User: A tyrosine on one helix of shikimate kinase from Hymenobacteraceae meets two helices of a 71-residue minibinder.

The target sequence is MRIFLVGMMGSGKTTLGRQLAQWLNYAFVDLDEHIVQQQGQSIAQIFEQQGQEYFRKLERQALEELVQKYERVVISTGGGAPCFFDNIYFINLHGESFFLDVPVEELVQRLLTQGQEERPLLAGKNIAELKSYLTETLTYRRQFYERAKHTISENSLSPESILSLLNL

The starting binder is MKTPEERERDRERAIAYRFLKRTIADLEASGDESEPARMHLRIARAGLRVVESIKDLSAETLAAIMYDSAL

Co-folded model of the target and the binder:
Amino acid sequence: MRIFLVGMMGSGKTTLGRQLAQWLNYAFVDLDEHIVQQQGQSIAQIFEQQGQEYFRKLERQALEELVQKYERVVISTGGGAPCFFDNIYFINLHGESFFLDVPVEELVQRLLTQGQEERPLLAGKNIAELKSYLTETLTYRRQFYERAKHTISENSLSPESILSLLNL
Amino acid sequence: MKTPEERERDRERAIAYRFLKRTIADLEASGDESEPARMHLRIARAGLRVVESIKDLSAETLAAIMYDSAL
Repeated sequence: MRIFLVGMMGSGKTTLGRQLAQWLNYAFVDLDEHIVQQQGQSIAQIFEQQGQEYFRKLERQALEELVQKYERVVISTGGGAPCFFDNIYFINLHGESFFLDVPVEELVQRLLTQGQEERPLLAGKNIAELKSYLTETLTYRRQFYERAKHTISENSLSPESILSLLNL
Repeated sequence: MKTPEERERDRERAIAYRFLKRTIADLEASGDESEPARMHLRIARAGLRVVESIKDLSAETLAAIMYDSAL
């Protein structure tokens, strides 16, 4: 069984995916990290030097390669991966997909605390810009994320919840 | 003196800024007024405001804003 995690940045796809893979004794792959390793460049470098269309083709190729390579795997995808080409259809054809549906307010808190200690100014006006961006982006992307076979709410983001839905 | 992490963040911010400015310019020049294009432009503009206004975003988050704003 292949398991794909989709959702916005800050939804916890990689953390939950790694835990789930450990529980199942499955391989774990972060799709973006896989692309970086194969290309020898950061995603930002790829976008800047070769452009978005090139990256999205690499992303689709990586999905296809992982499906051919693994039968027992948990794959965390970048936030945009389900939204290009027929990628969400391809994902659903080759595995079980889970949308990690985290409220924007929680996404903001998670992103502002990553890699930095909390600061008073981060609780203020700066949150509004990030909240606006995440709200607009999720509004557009939800149409793709909701095509996942399963939706997991923030209160059920656990390996147990996913295993229960899969009867494992 | 900046730490290695601060230098990486500054570098990613600069890349994200340049990419989002170009994306906005290209969308504006295209003359495409369809709802998908309007949505793309709105998201790219919101992403640029985040990159400009929030100083303490990680390099990872800055990179994600850049490539997630490219619809």

What surrounds that tyrosine?

Model: All structures and binding effects here are computed predictions, not measurements. The tyrosine is target Y133, and the binder's second helix runs along it and target E129, L130, E136, T137 and Y140. The third helix reaches target M9, D32, F47 and R141, while the first lies by A44, F47 and E48. Each design is compared with the reference, the leading binder at that point.

User: What does T61I+A64I do in the third helix?

Model: It underperforms the starting binder in silico and is dropped. Binder I61 rests on target L111, which threonine only grazes, and I64 touches target M9 as alanine does. However, binder I65 loses M9. Added bulk may disturb the fit there, though this design cannot separate the two substitutions.

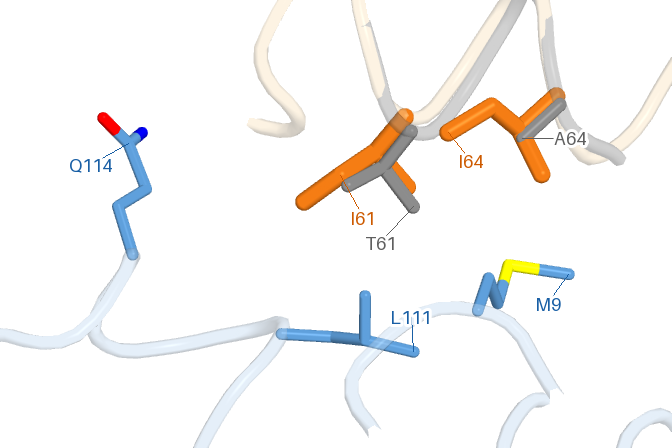
T61I+A64I near target M9, L111 and Q114, with old side chains gray, new ones orange and target residues blue. Dashes in these pictures mark polar contacts in a single prediction; the text follows the consensus of the predictions, so the two can differ.

User: And Y67R, further along that helix?

Model: Predicted binding is improved, and this becomes the reference. The tyrosine's hydrogen bond to target D32 becomes a salt bridge. Arginine keeps the contacts with target I43, F47 and R56 and adds F55, while binder S58 and T61 gain hydrogen bonds to target Q114. A long, positively tipped side chain seems to suit a nonpolar patch ending in an acid.

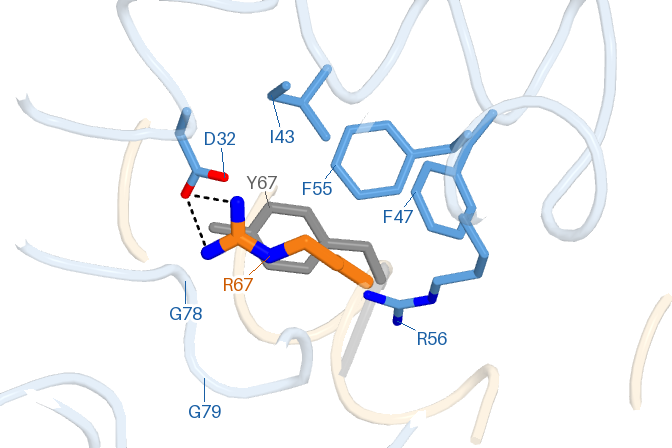
Y67R among target D32, I43, F47, F55 and R56.

User: What about A64I alone?

Model: That gives a large predicted loss, so alanine stays. Either residue touches target M9, but with isoleucine, binder D68 loses its own M9 contact. A new backbone hydrogen bond from binder S69 to target Y133 does not compensate. There is probably little spare room beside M9.

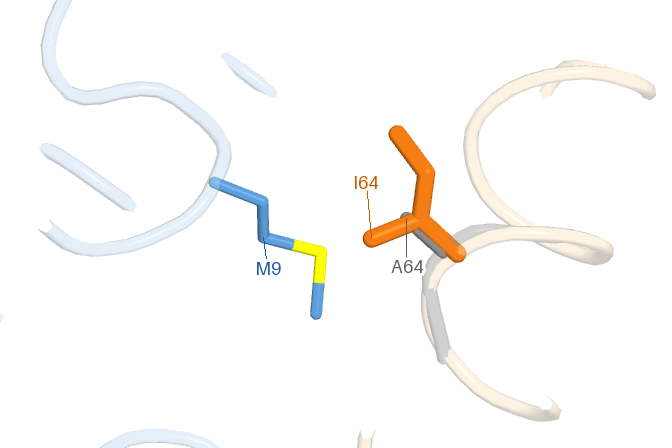
A64I beside target M9.

User: How does D68R fare?

Model: It is predicted to weaken binding sharply and is discarded. Binder D68 lies against target M9 and holds R141 through a salt bridge and a backbone hydrogen bond. The arginine cannot be placed reliably, so its contacts are unknown, but replacing an ion pair with two positive charges is a plausible cause.

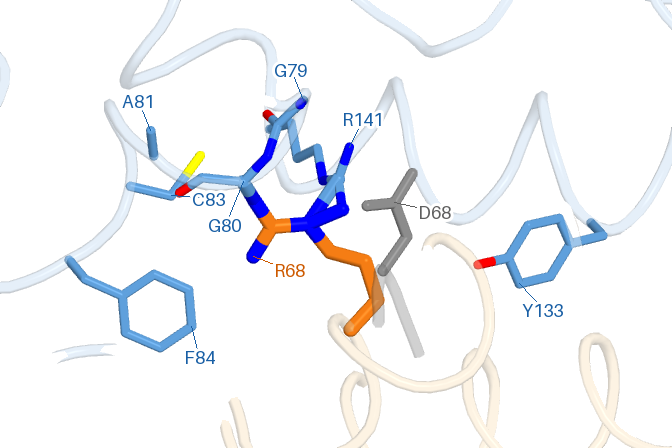
D68R near target G80, F84, Y133 and R141.

User: What happens with I65A?

Model: Predicted affinity is much lower, and isoleucine is retained. Binder I65 spans target M9 and Y133. Alanine preserves the Y133 contact and backbone hydrogen bond but falls short of M9, which binder D68 also loses. Filling the space between those two target residues appears to matter.

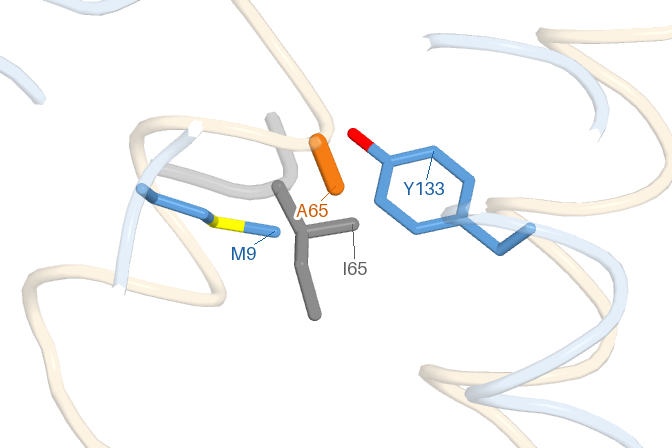
I65A with target M9 and Y133.

User: Suppose the design is L57Y+R67D?

Model: It underperforms badly in silico, and neither substitution is kept. Binder residue 57, in a loop, merely trades a faint contact with target L112 for one with L130. Binder D67 forms a salt bridge with target R56, but gives up D32, I43, F47 and F55 and sits near the like-charged E59. Binder I65 and D68 also lose target M9. The charge reversal is the likelier cause, though it is not tested alone.

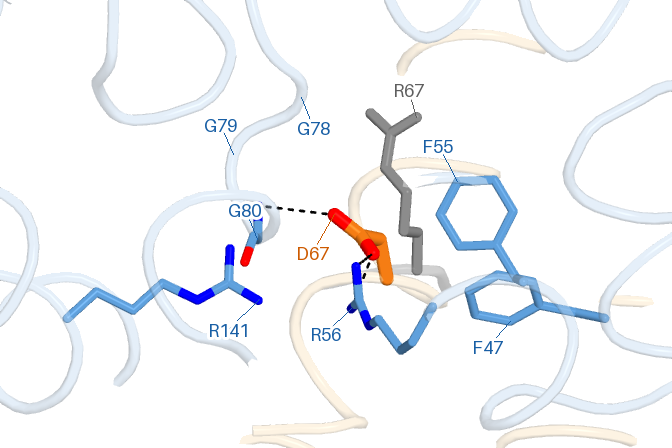
R67D among target F47, F55, R56, G80 and R141.

User: How about G47A+I65F?

Model: The pair brings a large predicted loss and is set aside. Binder A47, in the second helix, meets target Y133 more fully than glycine, and F65 adds L130 to M9 and Y133. Yet binder V50 loses target Y133, I54 loses L130 and D68 loses M9. Despite new hydrogen bonds elsewhere, the larger side chains may be displacing their neighbors.

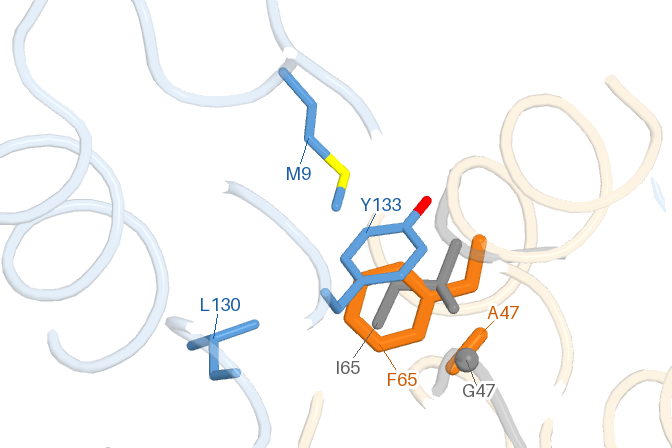
G47A+I65F by target M9, L130 and Y133.

User: What does I43T do in the binder's second helix?

Model: Predicted binding is greatly reduced, so the reference stands. Isoleucine lies across target E136, T137 and Y140, whereas threonine touches only Y133. The shorter, more polar side chain presumably covers too little of this target helix.

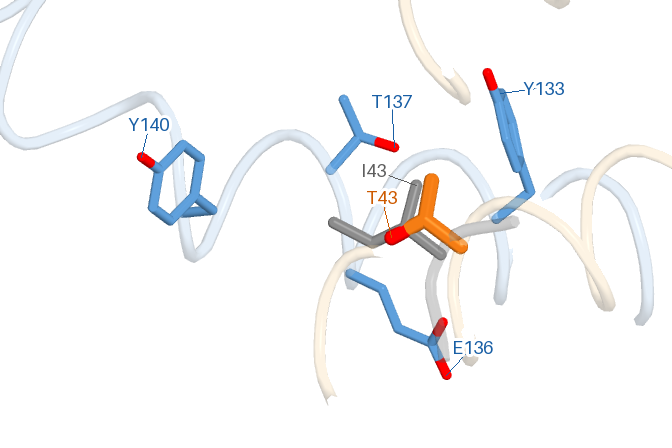
I43T facing target Y133, E136, T137 and Y140.

User: And F19W+A63S?

Model: This design outperforms the reference in silico and replaces it. In the first helix, binder W19 keeps phenylalanine's contact with target F47 and extends to G51. In the third, S63 brushes target I43 and A44, where alanine has no consistent partner. The broader ring or the added hydroxyl could help, but neither can be credited separately.

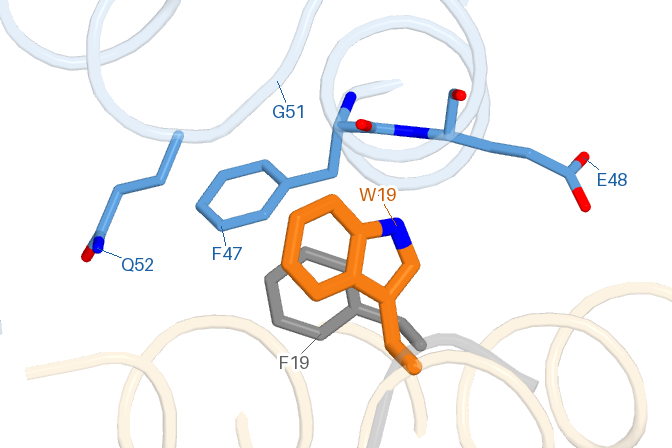
F19W near target F47, E48, G51 and Q52.

User: From there, what about W19Y+A46R?

Model: Predicted binding is essentially unchanged, and the reference keeps W19 and A46. Binder Y19 holds target F47 but loses G51. Binder R46 retains target Y133, reaches S132 and forms a salt bridge with E136, while binder I43 loses target T137. These changes may offset each other, or each may matter little.

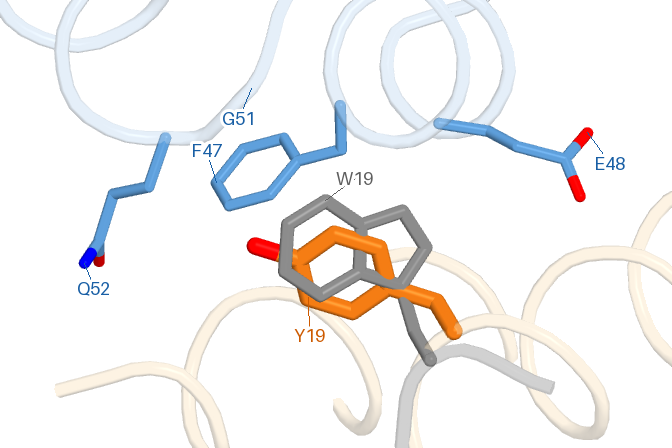
W19Y near target F47, E48, G51 and Q52.

User: What is the effect of T61F?

Model: Predicted affinity is far lower, so threonine remains. Binder T61 now rests on target L111, and phenylalanine adds M9 and L130. But binder I65 loses target M9, as it does in the design containing T61I, and W19 loses G51. A larger residue here may compete with I65 for space.

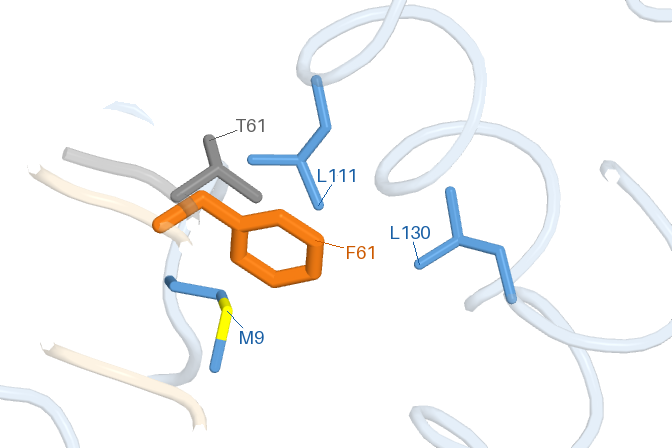
T61F among target M9, L111 and L130.

User: How does A64V compare?

Model: It is predicted to weaken binding and is not adopted. Valine touches target M9, just as alanine does. Binder S63 gains a hydrogen bond to the target A44 backbone and A70 reaches F47, but T61 loses L111. Together with A64I, this suggests that branched side chains fit poorly here.

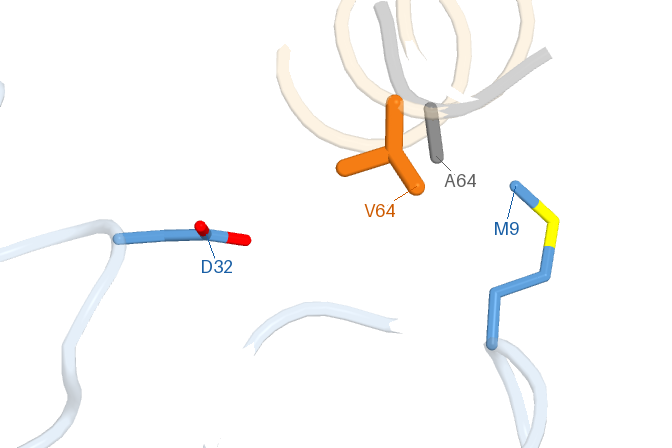
A64V near target M9 and D32.

User: What about R49F+L71N?

Model: The result is a steep predicted loss, and both are dropped. Binder F49 still touches target E129 but cannot form arginine's salt bridge. At the binder's C-terminus, leucine rests on target Y140, whereas asparagine only skims it and Q52, F84 and R141. Losing either the ion pair or the nonpolar contact could be responsible.

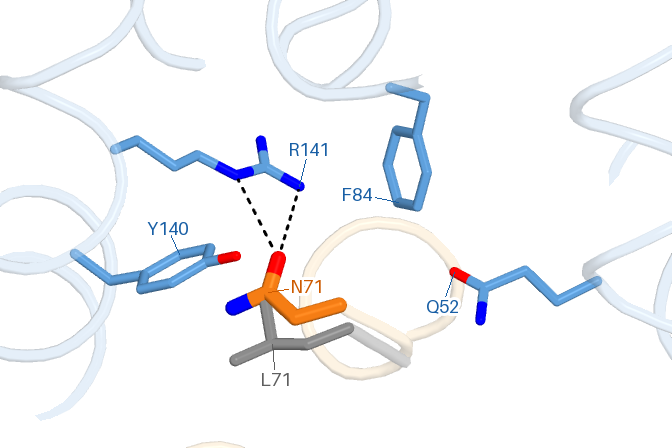
L71N among target Q52, F84, Y140 and R141.

User: And E12L+I43V?

Model: Predicted binding is reduced, leaving the reference in place. Binder E12, in the first helix, grazes target S42 and A44, and leucine grazes only A44. Binder V43 keeps target Y133 and E136 but loses T137, and binder I54 loses L130. As with I43T, shorter reach may be costly, though E12L could contribute.

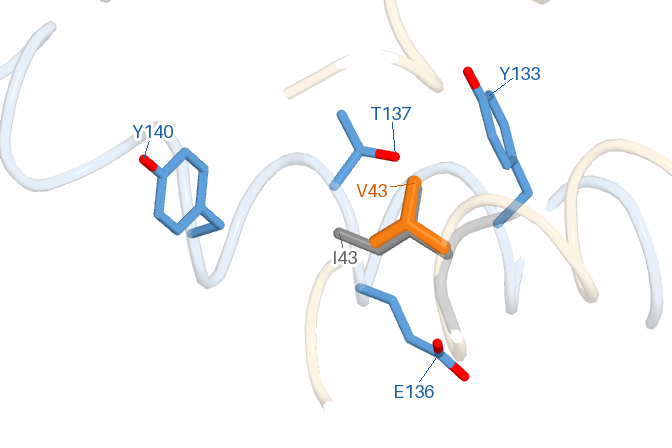
I43V facing target Y133, E136, T137 and Y140.

User: How does M39K+I65F do?

Model: It underperforms by a wide margin in silico and is discarded. Binder K39, in the second helix, keeps methionine's contact with target Y140 and adds a salt bridge to E136. Binder F65 again reaches target L130, while V50 again loses Y133, and R49 loses its salt bridge to E129. The recurring pattern suggests crowding by F65, although that substitution never appears alone.

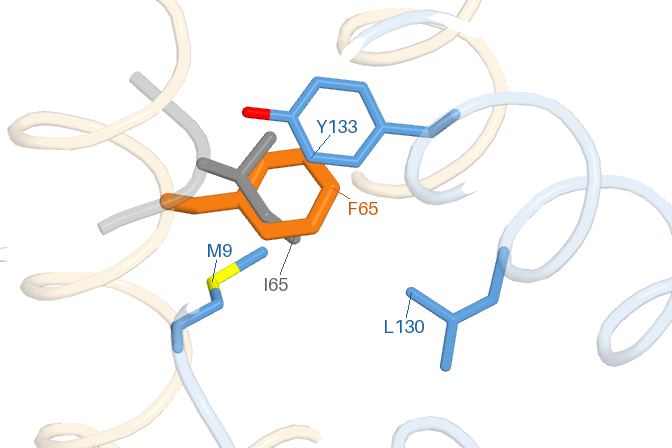
I65F by target M9, L130 and Y133.

User: What happens with V50F?

Model: It is predicted to weaken binding substantially, so valine stays. Binder V50 nestles against target E129, L130 and Y133, but phenylalanine misses Y133. Binder I54, T61 and D68 also lose target L130, L111 and M9, respectively. The ring may be too large to let the helices settle against the target.

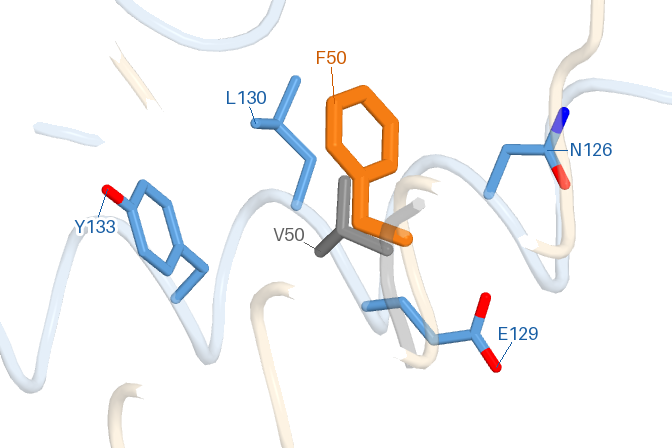
V50F near target N126, E129, L130 and Y133.

User: And S58L, in the loop before the third helix?

Model: Predicted affinity is lower, and serine is retained. Leucine makes fuller contact with target Q114, which serine only brushes in this reference, but binder T61 loses target L111. A nonpolar side chain may gain little against glutamine, though the contacts do not clearly explain the result.

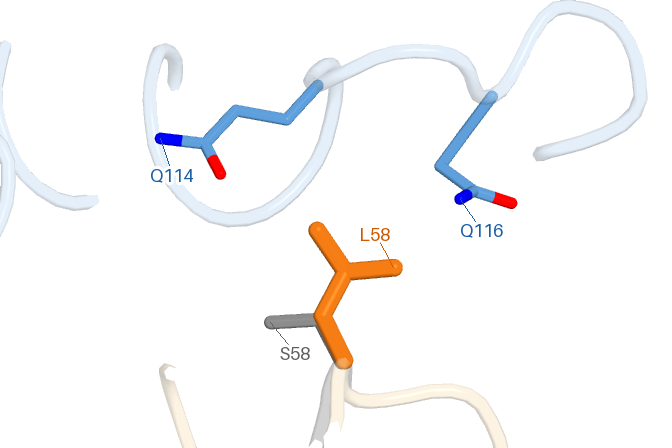
S58L beside target Q114 and Q116.

User: What does M66V do?

Model: It gives a predicted gain and becomes the reference. Valine touches target A44 and F47, as methionine does, so the differences lie elsewhere. Binder S63 and D68 gain hydrogen bonds to the backbones of target A44 and G80, respectively, and binder R67 reaches G78. Meanwhile binder W19 loses target G51, T61 loses L111 and A70 loses a backbone hydrogen bond to Q52. The compact side chain may let the third helix sit more snugly.

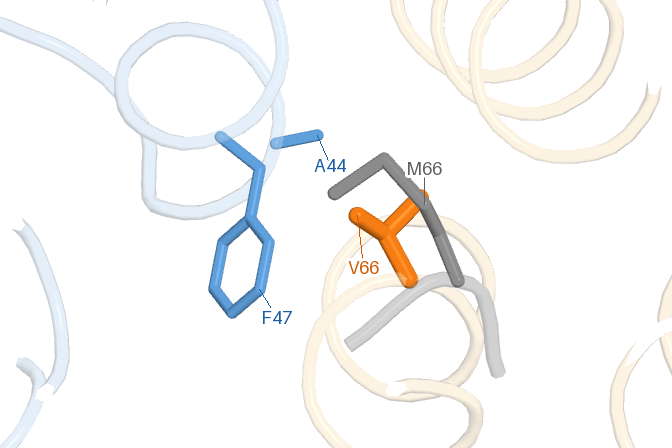
M66V against target A44 and F47.

User: Which design comes out best overall?

Model: The binder carrying F19W+A63S+M66V+Y67R, which far outperforms the start in silico and has a confidently modelled interface.

Its sequence is MKTPEERERDRERAIAYRWLKRTIADLEASGDESEPARMHLRIARAGLRVVESIKDLSAETLSAIVRDSAL

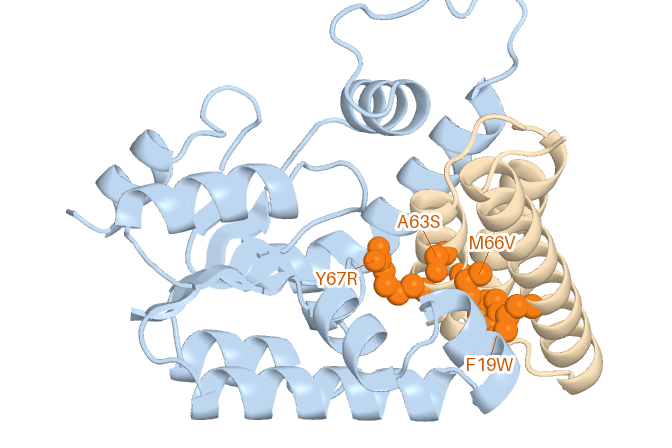
The final complex, with the target pale blue, the binder pale orange and side chains that differ from the start as orange spheres.

User: What does this target want from a binder?

Model: The predictions favor a closely fitted third helix with two complementary charges: binder R67 for target D32, and binder D68 for target R141. Around them, they favor small A64 beside target M9, I65 against Y133, and compact V66 against A44 and F47.

On the second helix, they favor medium-sized aliphatic residues, with binder I43 across target E136 and T137, and V50 against E129, L130 and Y133. Less certainly, because the evidence comes from paired substitutions, they support an aromatic residue at binder position 19 for target F47, S63 by the A44 backbone, R49 for E129, and L71 for Y140.

The predictions argue against reversing the charge at binder positions 67 or 68, shortening 43 or 65, and enlarging 50, 58, 61, 64 or probably 65. Here, a side chain that touches more of the target often costs its neighbors their contacts.